Target, a lipocalin family protein from Flavobacterium: MIPLESKWDLVKVGTVVDGVENLTDPPQNASGCRKDYLDLKLDNTATMGDYDSTISACALTETKGIYSRSHNDLTISISGTTQVSDIMNLTNKELKLKNKATGVISVYSR

Starting nanobody, numbered sequentially along its chain: EVQLVESGGGVVQPGGSLRLSCVASRIIRRLYVVAWYRQTPGNQRDWLATITYNGATDYADSVKGRFTVSRDNAKNTVYLQMNSLRPEDTALYYCRDLYYDYWGQGTLVTVSS

This is the structural model for those sequences.
Amino acid sequence: MIPLESKWDLVKVGTVVDGVENLTDPPQNASGCRKDYLDLKLDNTATMGDYDSTISACALTETKGIYSRSHNDLTISISGTTQVSDIMNLTNKELKLKNKATGVISVYSR
Amino acid sequence: EVQLVESGGGVVQPGGSLRLSCVASRIIRRLYVVAWYRQTPGNQRDWLATITYNGATDYADSVKGRFTVSRDNAKNTVYLQMNSLRPEDTALYYCRDLYYDYWGQGTLVTVSS
């Protein structure tokens, strides 16, 4: 069983346009800051990390909540907002999610 | 904590044009994948258009050819250019960041004689 629990660095974001995935690197990845991340812990806590590319220290803002998994559905609840994603791919190196409500595709690496 | 702010709504005659803007309330938050919606009283919000960070776009059939979504990443701003406006385009217009799932408060567009 490939573990879901990990700190996952965000490497691509996009959506499907005319049947084809249109994914790009997040702007933070090019700014010299560390990558934004999704940290899924064994105790079912979830943390989203966002590095501020507008300051030289790349200040980190974390927002915390919980997650659960049912088969290929990943539910994340942070700051009163719940999002359900399809786990489109999970390997030792990659987590690929598609938000069921918005269609946004997010690709993470570890 | 981060909110989207729509602007550019107003009253316009049929056949007129408006440009709406959408910006994050905090300049530090990048807009990744943004969509425009509209809502009439008593109805659900209707999806209109989506734009990705690199400018790929998709449109609802009801607005294709009349509305154009665009972005200026240097200004962290997304636009909705609305041309050939009709009375049925009267609605509250919202932008939505699809990655963080944030909504704006909306800007009102009224198309009337």

All structures here are computed, and each verdict on binding comes from those models rather than from measurement.

## Step 1: Y53P

Problem: Binder Y53, in CDR2, rests against P27 in a target loop. What happens when proline takes its place?

Solution: Predicted binding is about the same, so the starting design remains the parent sequence. Proline keeps P27 and adds the target's T24, while hydrogen bonds shift in CDR1. A compact nonpolar ring apparently serves as well as tyrosine.

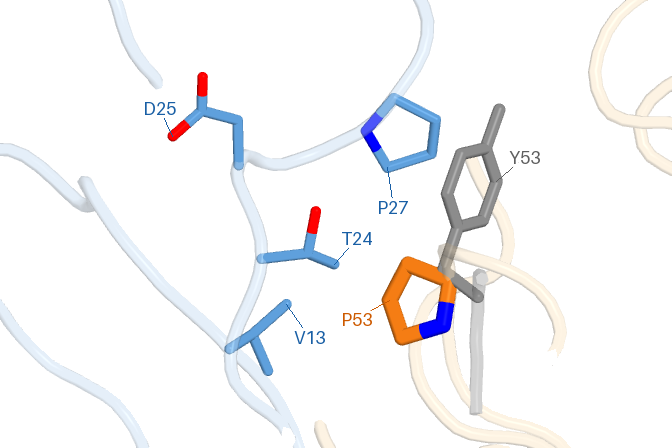
Y53P near target T24 and P27, with the old side chain gray, the new one orange and target residues blue. In every panel, a dashed line is a polar contact in that particular model; only those that persist from model to model count as bonds in the text.

## Step 2: Y53K

Problem: Can lysine stand in for the same tyrosine against target P27?

Solution: This is a far poorer predicted binder, and it is dropped. Lysine still reaches P27, and binder R30 gains salt bridges, but binder T52 loses target N22 and binder I28 loses target D52. A flexible, charged chain may seat CDR2 less well than either ring.

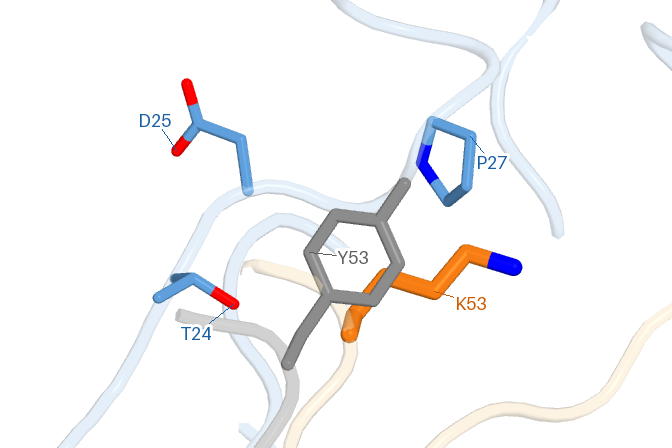
Y53K beside target T24, D25 and P27.

## Step 3: Y99R

Problem: Binder Y99, in CDR3, lies on the target's strand residues L10, V13 and M48 and hydrogen-bonds to its Y108. How does arginine fare there?

Solution: The replacement gives a poorer predicted binder and is discarded. Arginine keeps V13 and the bond to Y108 but loses L10 and M48. This greasy patch probably suits a ring better than a charge.

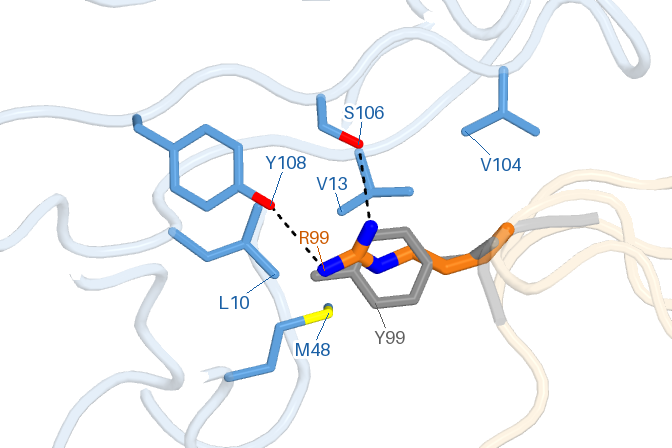
Y99R among target L10, V13, M48 and Y108.

## Step 4: Y32F and Y99F

Problem: Binder Y32, in CDR1, touches target V13, P26 and P27 and hydrogen-bonds to Q28, while binder Y99 bonds to target Y108. What if both lose their hydroxyls?

Solution: Little changes in the prediction, and the parent sequence stays. F32 keeps the packing, and F99 lies on target L10, V13 and V104. The tyrosines' hydrogen bonds are gone, which suggests they contribute little, though the replacements could offset each other.

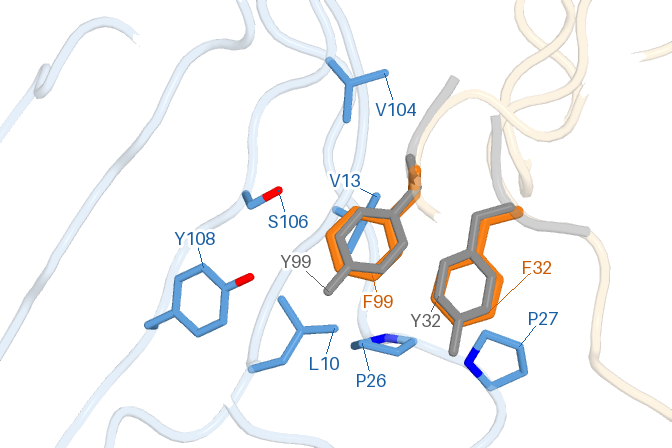
Y32F and Y99F near target L10, V13, P26, P27 and V104.

## Step 5: Y32P

Problem: Proline removes the aromatic ring as well. What does it do in place of Y32, against target V13 and the P26–Q28 stretch?

Solution: The result is a better predicted binder, which becomes the parent sequence. P32 sits on target P27 and Q28, and binder D101 meets target T102, although binder Y99 loses target L10 and Y108. The contacts alone do not explain the gain; proline may hold CDR1 in a favorable shape.

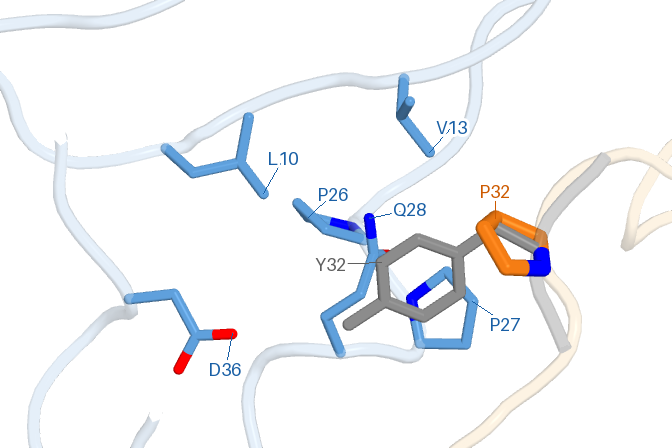
Y32P beside target V13, P26, P27 and Q28.

## Step 6: T57A and Y99F

Problem: Binder T57, in CDR2, only grazes target V17, and binder Y99 now leans on target V13 and Q28. What follows from replacing them with alanine and phenylalanine?

Solution: Together they make a better predicted binder, and both enter the parent sequence. A57 stays peripheral, F99 covers target L10, V13 and M48, and binder Y100 picks up target Q28. Better nonpolar packing is a plausible reason, but neither replacement is tested alone.

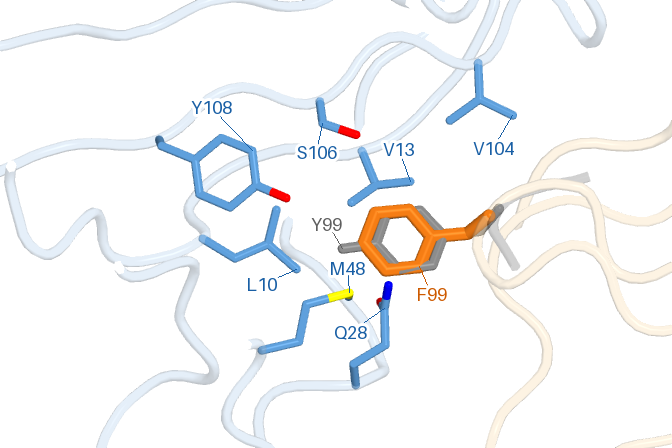
Y99F among target L10, V13, Q28 and M48.

## Step 7: P32G and A57G

Problem: Binder P32 rests on target P27 and Q28, and binder A57 brushes target V17. How does glycine do at both positions?

Solution: A poorer predicted binder results, and the pair is set aside. G32 hardly reaches P27, while G57 remains marginal. Lost packing and looser loops could both contribute, and the cost cannot be assigned to either position.

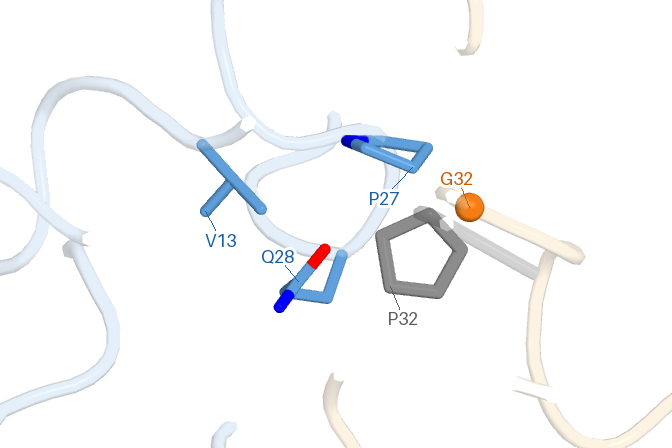
P32G near target V13, P27 and Q28.

## Step 8: V33P

Problem: Binder V33, in CDR1, lies on the target's strand residues G14, T15 and V104. What does a proline do here?

Solution: It makes a poorer predicted binder, so valine stays. P33 keeps those contacts and adds target V13, but neighboring P32 comes away from target P27 and Q28. Consecutive prolines may force an awkward shape on the loop.

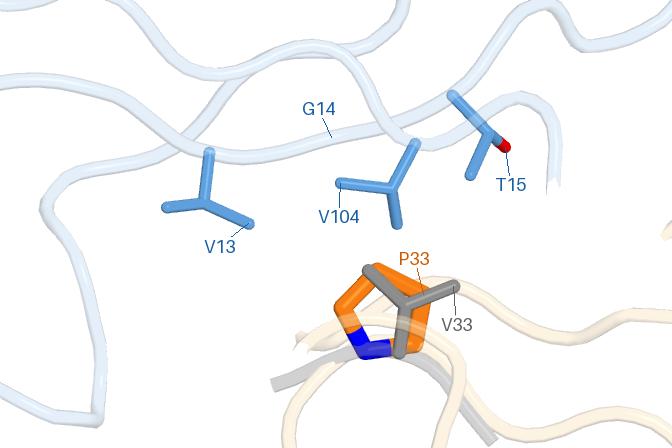
V33P against target V13, G14, T15 and V104.

## Step 9: D101R

Problem: Binder D101, in CDR3, makes only glancing contact with target Q83. What about a longer side chain of opposite charge?

Solution: The design is a poorer predicted binder and is not kept. Arginine both packs against Q83 and hydrogen-bonds to it, so the contacts do not explain the decline. Its positive charge or bulk may be unwelcome.

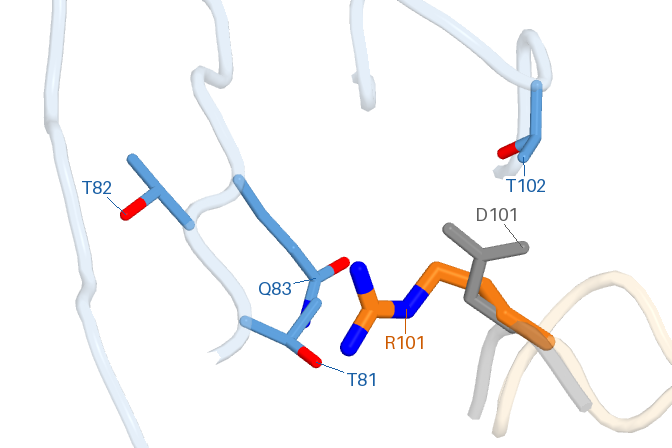
D101R near target T81, Q83 and T102.

## Step 10: F99L

Problem: Binder F99 covers target L10, V13 and M48. Can leucine, also hydrophobic, do the same job?

Solution: Leucine yields a poorer predicted binder, and phenylalanine stays. L99 touches only V13, and binder P32 and Y100 stop packing against target Q28, though Y100 gains a bond to target D36. Leucine seems too small to span the patch.

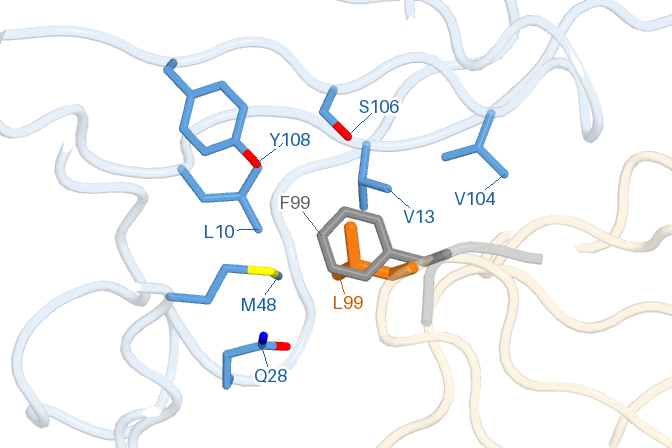
F99L among target L10, V13, Q28 and M48.

## Step 11: A56W

Problem: Binder A56, in CDR2, sits against the target's strand residues V17 and N22. How does tryptophan's large ring fare there?

Solution: This replacement is rejected as a far poorer predicted binder. W56 touches the same residues, while binder T52 loses its packing against N22. The ring probably crowds a close fit and shifts CDR2.

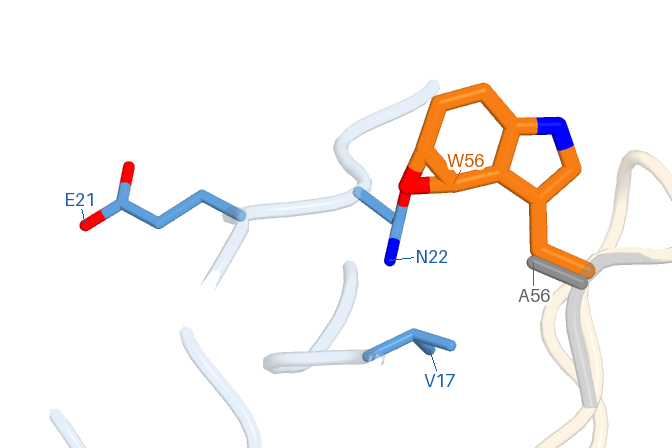
A56W beside target V17, E21 and N22.

## Step 12: T52H and F99M

Problem: Binder T52, in CDR2, touches and hydrogen-bonds to target N22, and binder F99 lies across target L10, V13 and M48. What do histidine and methionine do in their places?

Solution: They produce a far poorer predicted binder, and neither is kept. H52 leaves N22 for the target's G14, T24 and V13 backbone, while M99 holds only L10. Binder V33 and A56 also lose contacts. The interface appears to shift, and either replacement could be responsible.

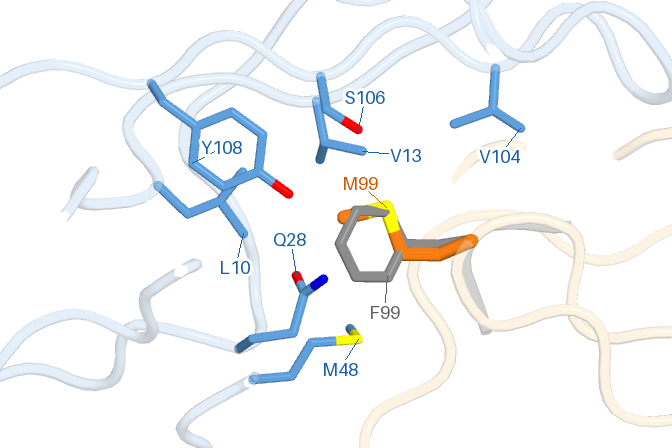
F99M among target L10, V13 and M48.

## Step 13: D101L

Problem: Binder D101 scarcely reaches target Q83. What happens with a nonpolar side chain of similar size?

Solution: Predicted binding holds level, leaving the parent sequence as it is. Leucine settles against target T81 and Q83. This polar spot seems to tolerate nonpolar contact without rewarding it.

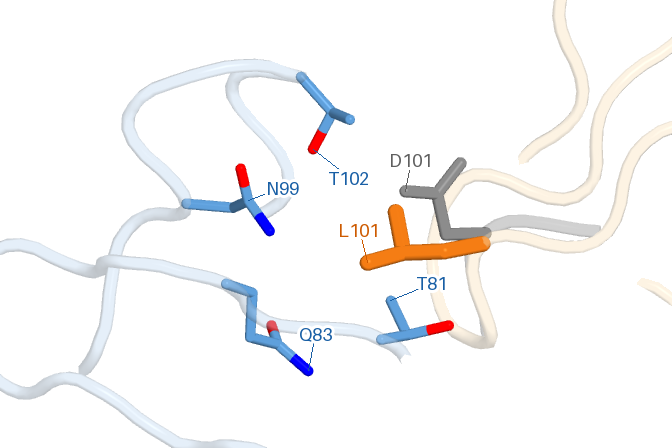
D101L near target T81, Q83, N99 and T102.

## Step 14: D101E

Problem: Glutamate keeps the charge of binder D101 and adds a methylene group. Does that matter at the edge of target Q83?

Solution: It does: this is a better predicted binder and the new parent sequence. E101 hydrogen-bonds to target Q83 and N99 and rests on T102, though binder L98 loses target V104. The longer acid likely reaches amides that aspartate cannot, accepting bonds that neither leucine nor arginine's charged tip can accept.

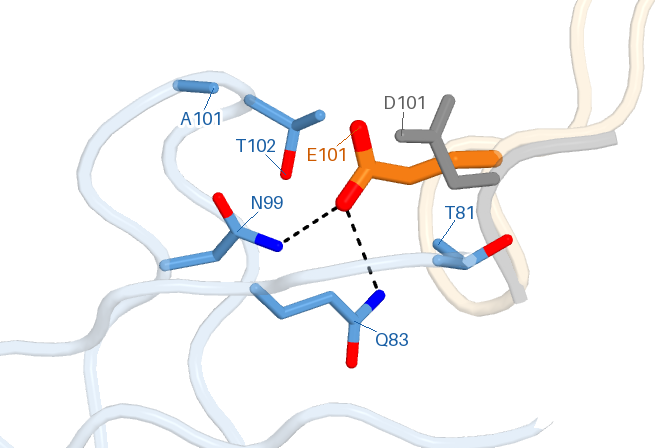
D101E beside target Q83, N99 and T102.

## Step 15: D58S and L98R

Problem: Binder D58, in CDR2, sits near the like-charged target D18. Binder L98, in CDR3, lies against target T102 and hydrogen-bonds to it through the backbone. What do serine and arginine bring?

Solution: The pair gives a far poorer predicted binder and is dropped. The modelled complex is too uncertain for its contacts to be read. Arginine might disturb the packing at T102, but the effects of the two replacements cannot be separated.

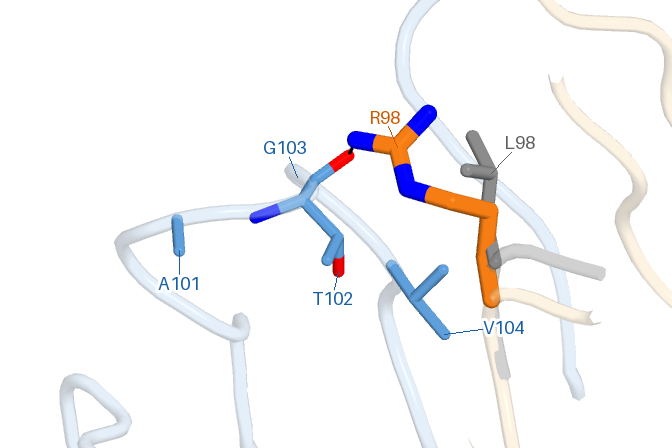
L98R near target A101, T102 and V104.

## Step 16: D58T and E101D

Problem: Threonine removes the binder's charge near target D18, and aspartate shortens binder E101, which bonds to target Q83 and N99. What is the net effect?

Solution: On balance it is a poorer predicted binder, so the parent sequence stands. T58 just brushes target V16, and D101 only skims target T81 and Q83. The lost bonds fit the comparison in step 14, and any relief of repulsion is too small to compensate.

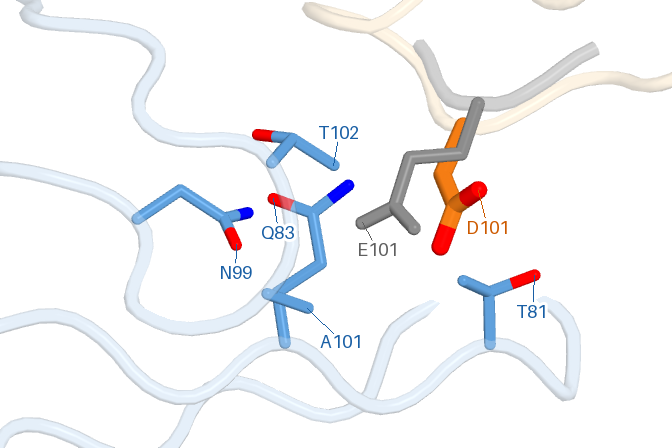
E101D near target T81, Q83, N99 and T102.

## Step 17: F99L

Problem: With E101 present, binder F99 touches target L10 and V13, and its backbone bonds to target Q83. How does leucine do in this setting?

Solution: Again it makes a poorer predicted binder and is discarded. L99 keeps only V13, binder L98 loses its backbone bond to target T102, and binder P32 and Y100 leave target Q28. Small gains elsewhere do not make up for this, suggesting the aromatic ring also helps position its neighbors.

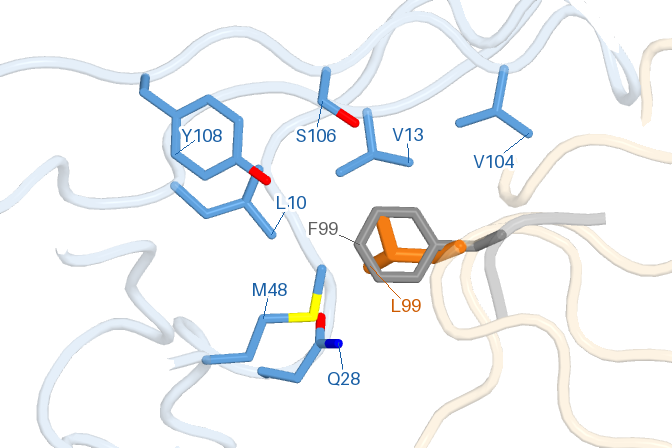
F99L near target L10, V13, Q28 and V104.

## Step 18: A57S

Problem: Binder A57 is barely in touch with target V17. Does adding a hydroxyl change anything?

Solution: The design is neither a better nor a poorer predicted binder, and alanine stays. Serine is just as marginal against V17, so the hydroxyl apparently finds no partner on the target.

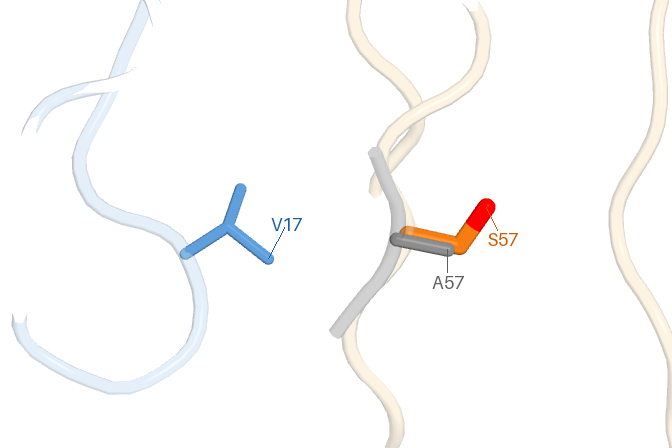
A57S beside target V17.

## Step 19: R29E

Problem: Binder R29, in CDR1, forms a salt bridge with target D50. What does reversing its charge do?

Solution: Predicted binding is essentially unchanged, and the parent sequence keeps arginine. E29 has no consistent target contact, while binder L98 and E101 gain packing against target V104 and Q83, respectively. The bridge may be worth little, or those gains may offset its loss.

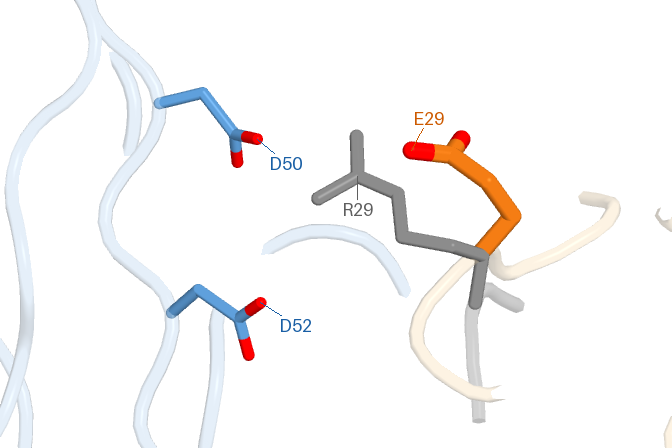
R29E near target D50 and D52.

## What the predictions favor

The best design comes from step 14 and carries Y32P, T57A, Y99F and D101E. It is a far better predicted binder than the start, with a confidently modelled interface.

Final sequence: EVQLVESGGGVVQPGGSLRLSCVASRIIRRLPVVAWYRQTPGNQRDWLATITYNGAADYADSVKGRFTVSRDNAKNTVYLQMNSLRPEDTALYYCRDLFYEYWGQGTLVTVSS

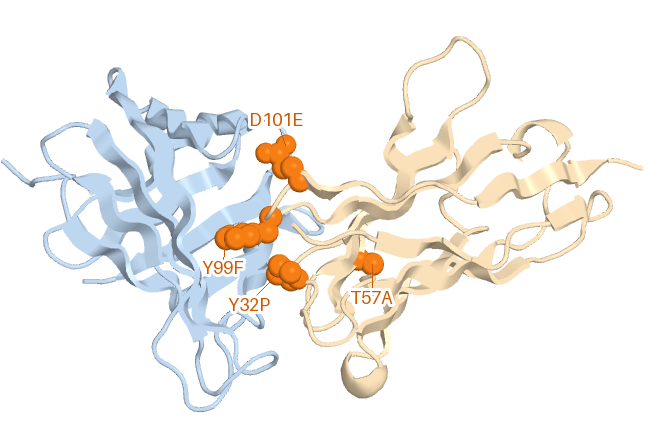
The final complex, with the target pale blue, the binder pale orange and side chains that differ from the start as orange spheres.

In CDR3, the predictions favor an aromatic ring at binder position 99 over the target's L10 and V13; leucine and arginine fall short. At 101 they favor glutamate, long enough to reach target Q83 and N99, and disfavor arginine. Binder L98 rests on target T102, though its role is not tested alone.

In CDR1, they favor proline at 32 against target P27 and Q28, followed by valine at 33 rather than another proline. The salt bridge from binder R29 looks dispensable.

In CDR2, the favored designs keep binder T52 against target N22, a small residue at 56 beside target V17, and tyrosine or proline at 53 against target P27. Position 57 accepts alanine or serine. The clearest things to avoid are lysine at 53 and tryptophan at 56, each of which loosens the hold of T52 on N22 and gives a far poorer predicted binder.